Researcher: The binder covers a patch of helices, loops and a short strand, where hydrophobic side chains lie beside arginines. The target is 50S ribosomal protein L13 from the DPANN group: MIMVIAINGEGLVLGRLASFTAKKISQENVEIIIYNAKKIVVSGQKKDILRRYQQRRKKGDPIRGPFFPRTSVGIVRRAVRGMLGHTSPKGKARFKLLKVYEREDYGDAKDIIKVEVKTAKALEKSKYMTIGKLSQELGY

The starting design is a 75-residue helical minibinder: MDDIVVLLRILAEDVLEHSERVRGDPELRAVAEESLRLIYSDEPVDLERASELFRRGLRLSREFRERERERRRRQ

Structure prediction before any mutation:
Amino acid sequence: MIMVIAINGEGLVLGRLASFTAKKISQENVEIIIYNAKKIVVSGQKKDILRRYQQRRKKGDPIRGPFFPRTSVGIVRRAVRGMLGHTSPKGKARFKLLKVYEREDYGDAKDIIKVEVKTAKALEKSKYMTIGKLSQELGY
Amino acid sequence: MDDIVVLLRILAEDVLEHSERVRGDPELRAVAEESLRLIYSDEPVDLERASELFRRGLRLSREFRERERERRRRQ
């Protein structure tokens, strides 16, 4: 029986959440759903992570922004993927156990256990930004 | 792992996964390679250096995309 765990990403620090998630999948072979992906945070001041810039937008371009995910879901998935060893067949199978949603919930499925990941909670005195904001700043 | 290190790894891996496209951009490749050397060294990661590499990598990635966009417009 494979357990399904749901984690509310709001206010959780990306690296700690990704580490917890990868460990759970690798050790326990559980399916993990992370929701509220836009509200996951990264520690650090905005200035230290990004430069302010103004840039005239060009019309849409079929070449995707090539070297960093532009969506909150993509950023979270890539953070976990890097901790699973996804180049191996085992790592690829483990990565399939991860689902990430921007939605504020994941629905009302009965067989899903909500888990609070206290060790990933952002400390009140830390400076941080949401990955939704990060994604927005990187988008075209 | 500190968040800036996670973000830097994501960028560096993405650049190197597109190695054919970035073969003509040695500066972007160099940033990605230096980033992975920093992340996977036996020493504690210098977080200021990681932040600098991340910001530079993002800028170079955008400039690469702008050059690709201009090249396509001429065709």

Modeller: All structures and binding effects here are model predictions, untested by experiment. Replaced residues are the binder's, and the partners they touch are the target's. Each mutant is compared with the current lead, initially the starting design.

Researcher: What about V6->E, E17->R and R62->M? In helix 1, V6 touches A79 and E17 pairs with R81; in helix 4, R62 grazes Y53 and Q55.

Modeller: The modelled interaction gets much weaker, with no reliable placement. Plausibly R17 repels the target's R81, while E6 puts charge against a nonpolar spot.

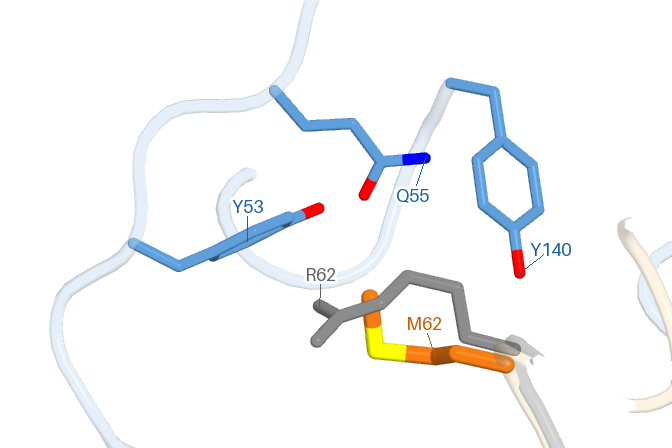
R62->M overlaid on the earlier pose, old side chain gray and new orange, with target Y53 and Q55 in blue. Throughout, dashed lines are the polar contacts of just the one model drawn; a bond that most other predictions lack is treated as absent in the text.

Researcher: And M1->D, V6->I and R21->D? Terminal M1 brushes G15, V6 meets A79, and R21 in helix 2 skims P66.

Modeller: They are expected to hurt badly. No dependable complex emerges, leaving the cause unclear.

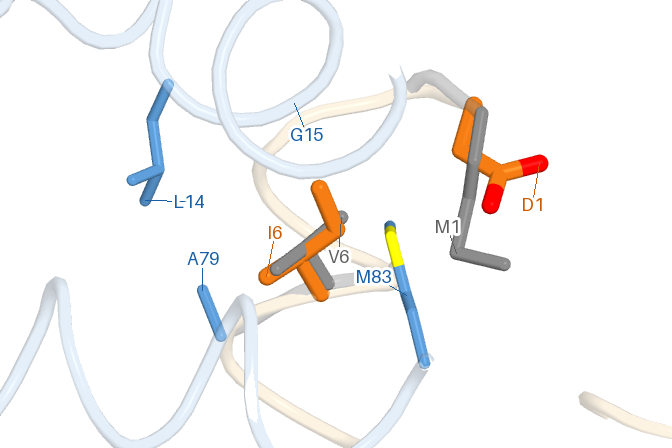
V6->I and M1->D near target G15, A79 and M83.

Researcher: Take V6->D, I10->V and H18->L. V6 touches A79, I10 nestles among F68, P69, R78 and A79, and loop residue H18 meets F67.

Modeller: Much weaker in the model, without a settled pose. Adding charge and trimming I10 probably spoil helix 1's hydrophobic packing.

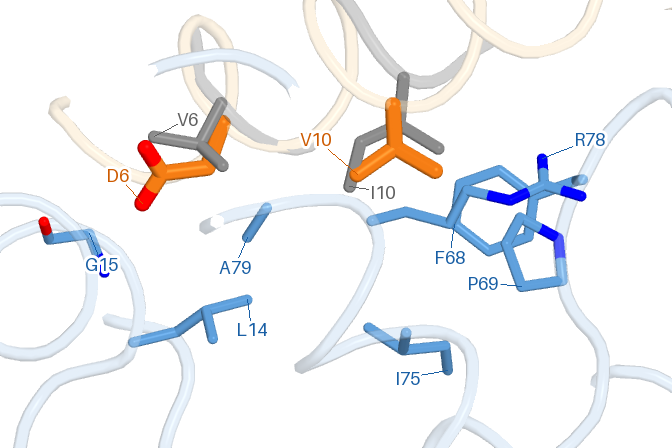
I10->V and V6->D near target F68, P69 and A79.

Researcher: What of S51->R and L60->A in helix 4? S51 grazes D48; L60 has no lasting partner.

Modeller: The pair is expected to hurt greatly, and placement becomes uncertain. Such sparse contacts don't explain it.

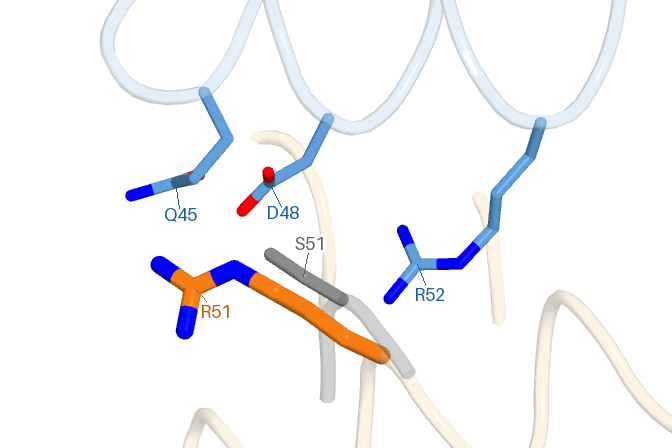
S51->R near target Q45, D48 and R52.

Researcher: How about L58->W and R72->M, also in helix 4? L58 rests on F68 and L138; R72 makes no consistent contact.

Modeller: The modelled interaction weakens sharply and lacks a clear pose. Tryptophan may be too bulky for the leucine's space.

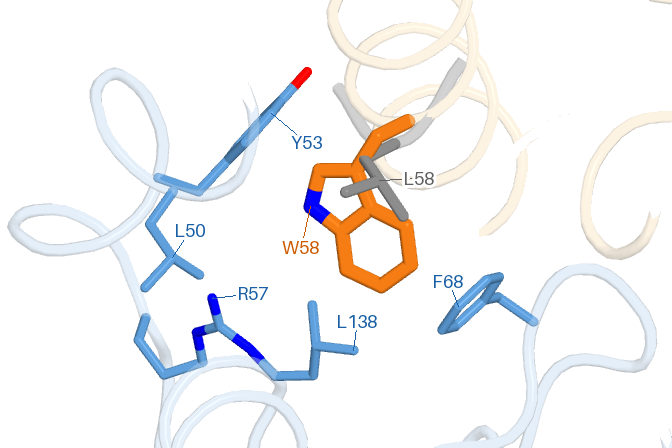
L58->W near target Y53, F68 and L138.

Researcher: Consider R21->Y, L28->F and R69->M. R21 skims P66, L28 in helix 3 touches F67, and R69 in helix 4 forms a salt bridge with D61.

Modeller: These are expected to hurt considerably. Docking is unreliable; crowding around the target's F67 is one possible cause.

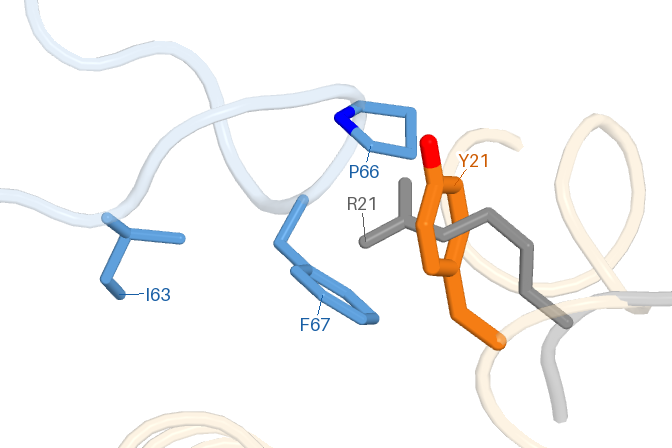
R21->Y near target I63, P66 and F67.

Researcher: And I10->D with R65->V? I10 sits among F68, P69, R78 and A79, while R65 in helix 4 lies against G65.

Modeller: The modelled interaction is far weaker, with no trustworthy arrangement. Burying aspartate in a largely nonpolar pocket is probably costly.

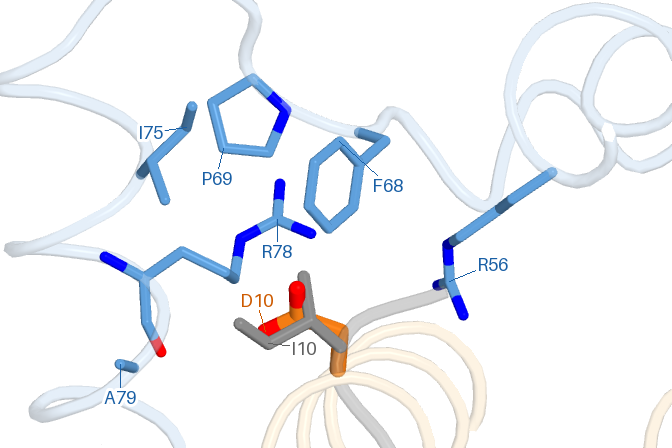
I10->D near target F68, P69, R78 and A79.

Researcher: What about R62->M with R69->N? R62 grazes Y53 and Q55, and R69 pairs with D61.

Modeller: The modelled interaction gets much stronger, making this the current lead. M62 packs against R57, and N69 against I63. Shedding two positive charges near a basic surface may outweigh the lost salt bridge, though neither replacement earns credit alone.

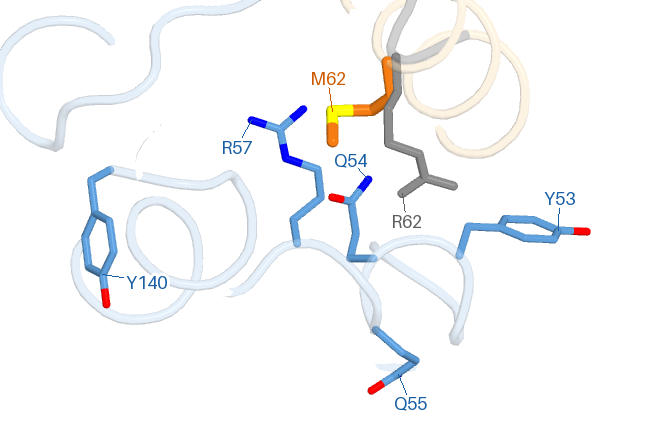
R62->M near target Y53, Q55 and R57.

Researcher: Take L7->V, M62->N and R65->F. L7 in helix 1 touches F68 and L134, M62 touches R57, and R65 lies on G65, near the like charges of R57 and R70.

Modeller: They are expected to hurt severely, leaving no convincing pose. Lost hydrophobic packing at binder position 7 could contribute.

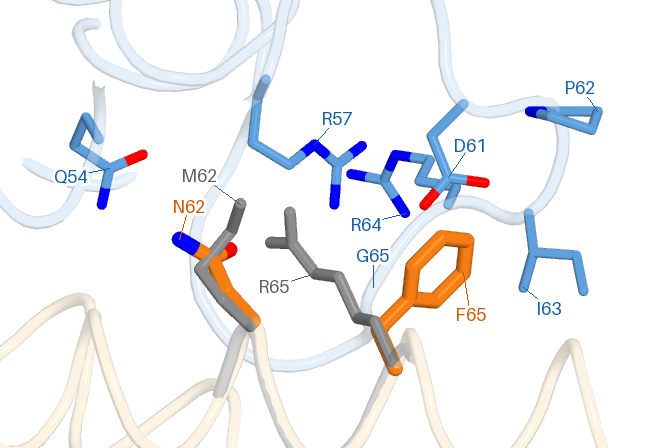
R65->F and M62->N overlaid on the earlier pose, near target R57 and G65.

Researcher: How about V6->I and D14->S? V6 touches A79. D14 in helix 1 contacts F67, hydrogen-bonds to the F67 and F68 backbone, and pairs with R78.

Modeller: The modelled interaction gets weaker. I6 reaches G15, A79 and M83, but S14 keeps only the F67 contacts, and binder S61 leaves F67. The lost polar bonds likely outweigh the added packing.

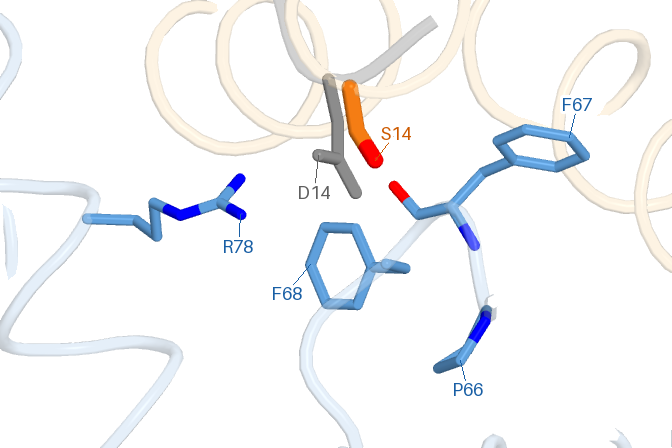
D14->S near target F67, F68 and R78.

Researcher: And I10->Y with M62->K? I10 occupies its pocket beside F68 and A79; M62 rests on R57.

Modeller: Together they are expected to hurt a great deal, and the pose is unresolved. Tyrosine probably overfills the pocket.

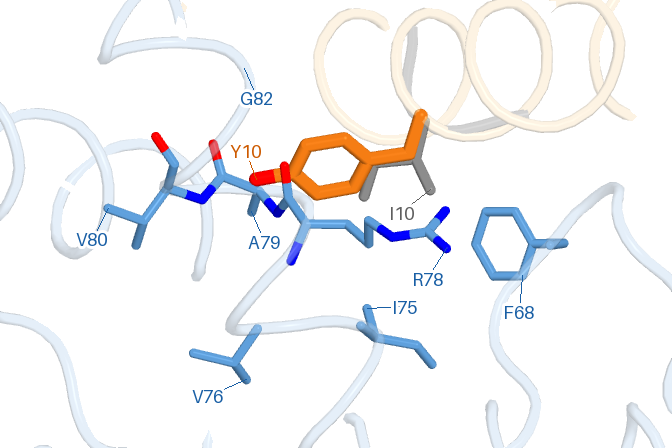
I10->Y overlaid on the earlier pose, near target F68, R78 and A79.

Researcher: Consider L7->A, R55->K and L58->V. Both leucines touch F68, with L7 also on L134 and L58 on L138. R55 in helix 4 bonds to D48's backbone and lies against D48, I49 and R51.

Modeller: The modelled interaction becomes far weaker, without a credible placement. Shortening both leucines may leave gaps around the target's F68.

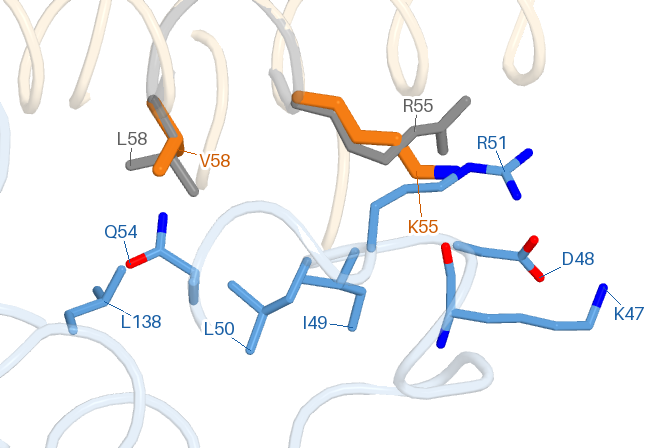
R55->K and L58->V overlaid on the earlier pose, near target D48, I49 and L138.

Researcher: What of V6->I, D14->S and R65->I? V6 meets A79, D14 holds F67, F68 and R78, and R65 lies on G65 near R57 and R70.

Modeller: This mutant is expected to help and becomes the current lead. I6 and S14 make the same contacts as in the earlier pair, and I65 packs against F67. Binder R21 gains contacts with R64, G65 and F67, while binder L28 loses F67. The pair alone was unfavorable, so R65->I makes the difference here, probably by trading charge repulsion for hydrophobic contact.

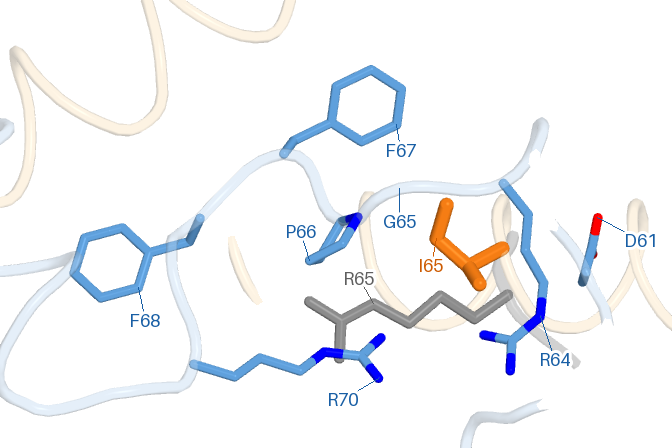
R65->I near target G65, F67 and R70.

Researcher: And F54->W with M62->R? F54 in helix 4 touches I49 and F68; M62 now rests on Y53.

Modeller: The modelled interaction gets stronger, and both pass into the current lead. W54 keeps both partners and hydrogen-bonds to I49's backbone, while R62 only brushes Q54. Binder E13 gains salt bridges to R78 and R81, and binder R9 bonds to R78's backbone. Binder L7 leaves F68, and S14 and R21 lose bonds to the target's backbone. Tryptophan's ring NH, which phenylalanine lacks, may explain the gain, but its effect isn't isolated.

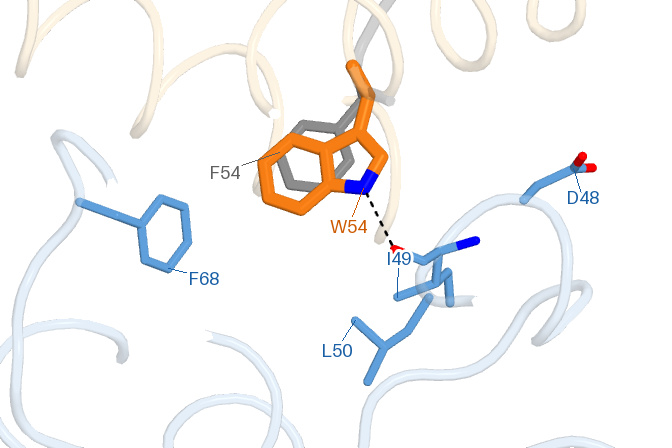
F54->W near target I49 and F68.

Researcher: Take V15->I in helix 1 and S61->V in helix 4. Both old residues touch F67, and S61 also meets P66.

Modeller: They are expected to hurt substantially. I15 hardly reaches F67, while V61 contacts Y53 and F67. Binder L28, which had regained F67, loses it, and binder L58 loses Y53 and P66. Extra bulk seems to disrupt the fit around this target loop.

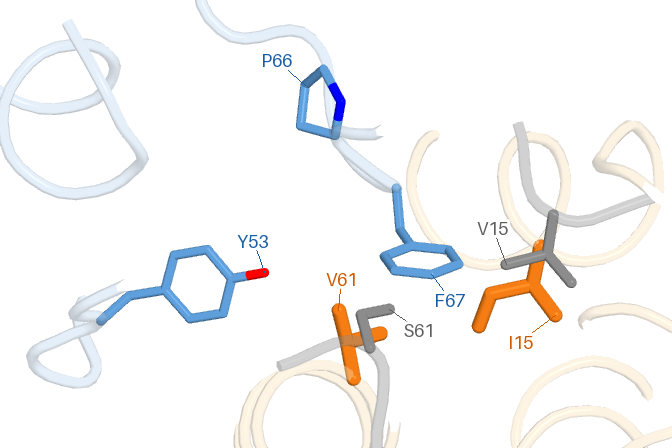
S61->V and V15->I near target Y53, P66 and F67.

Researcher: How about M1->Y and E13->R? M1 brushes G15; E13 in helix 1 pairs with R78 and R81.

Modeller: The modelled interaction gets much weaker, with no well-defined complex. The charge reversal likely turns two attractions into repulsion.

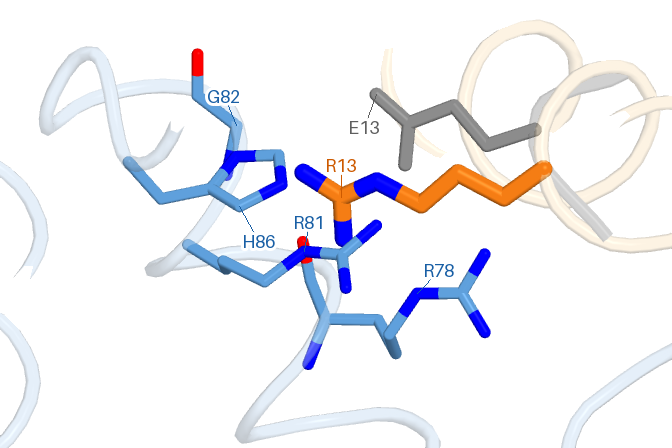
E13->R overlaid on the earlier pose, near target R78 and R81.

Researcher: And L7->F with R55->F? L7 touches L134, and R55 now only grazes D48.

Modeller: This is expected to hurt greatly. F7 contacts L14, V42, K46, F68 and L134, and F55 contacts I49, L50 and Y53. Binder I4 gains K46, and binder E17 gains H86. However, binder D3 and R9 lose hydrogen bonds to S43 and R78 respectively, and binder V15 leaves F67. The rings may gain packing at the price of displacing helix 1.

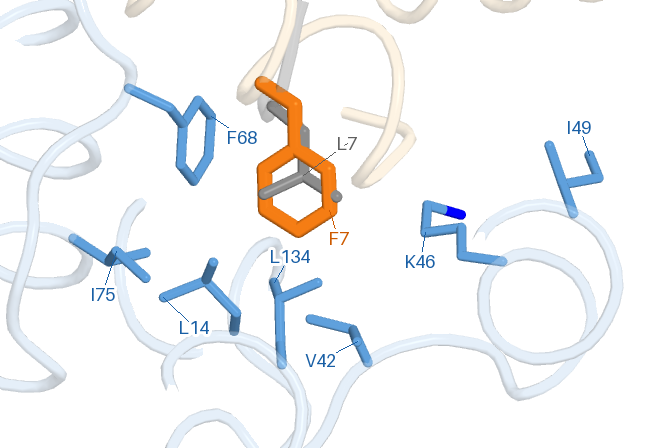
L7->F near target V42, K46, F68 and L134.

Researcher: Which design comes out best?

Modeller: The one carrying V6->I, D14->S, F54->W, R65->I and R69->N, with position 62 back to arginine. Its modelled interaction is much stronger than the starting design's, and its interface is confidently predicted: MDDIVILLRILAESVLEHSERVRGDPELRAVAEESLRLIYSDEPVDLERASELWRRGLRLSREFIERENERRRRQ

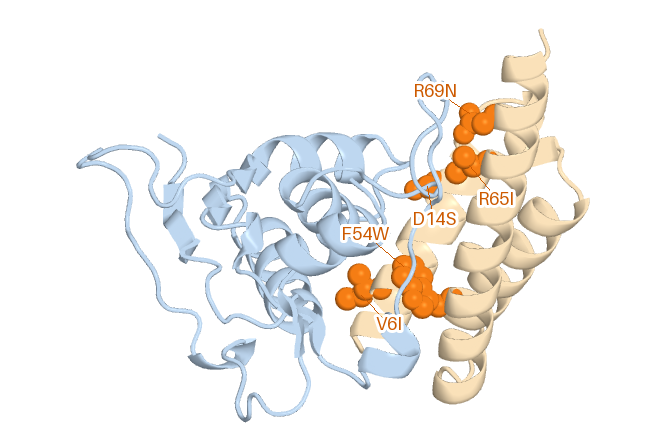
The final complex, target pale blue and binder pale orange, with side chains that differ from the start as orange spheres.

Researcher: What does this target want from a binder?

Modeller: The predictions favor a snug, mostly hydrophobic cradle around target F67 and F68, built from binder I10, L11, V15, L28, W54, F64 and I65, with a small serine at 61 and leucines at 7 and 58 alongside. They favor binder E13 and E17 facing the target's R78 and R81 patch, and hydrogen bonds to the target's backbone from D3, R9, W54 and N69.

They disfavor arginine at binder positions 13, 17 and 65, acids at 6 and 10, resizing 7, 10 or 58, and enlarging 15 and 61. Most replacements come in groups, so these single-position preferences remain inferences.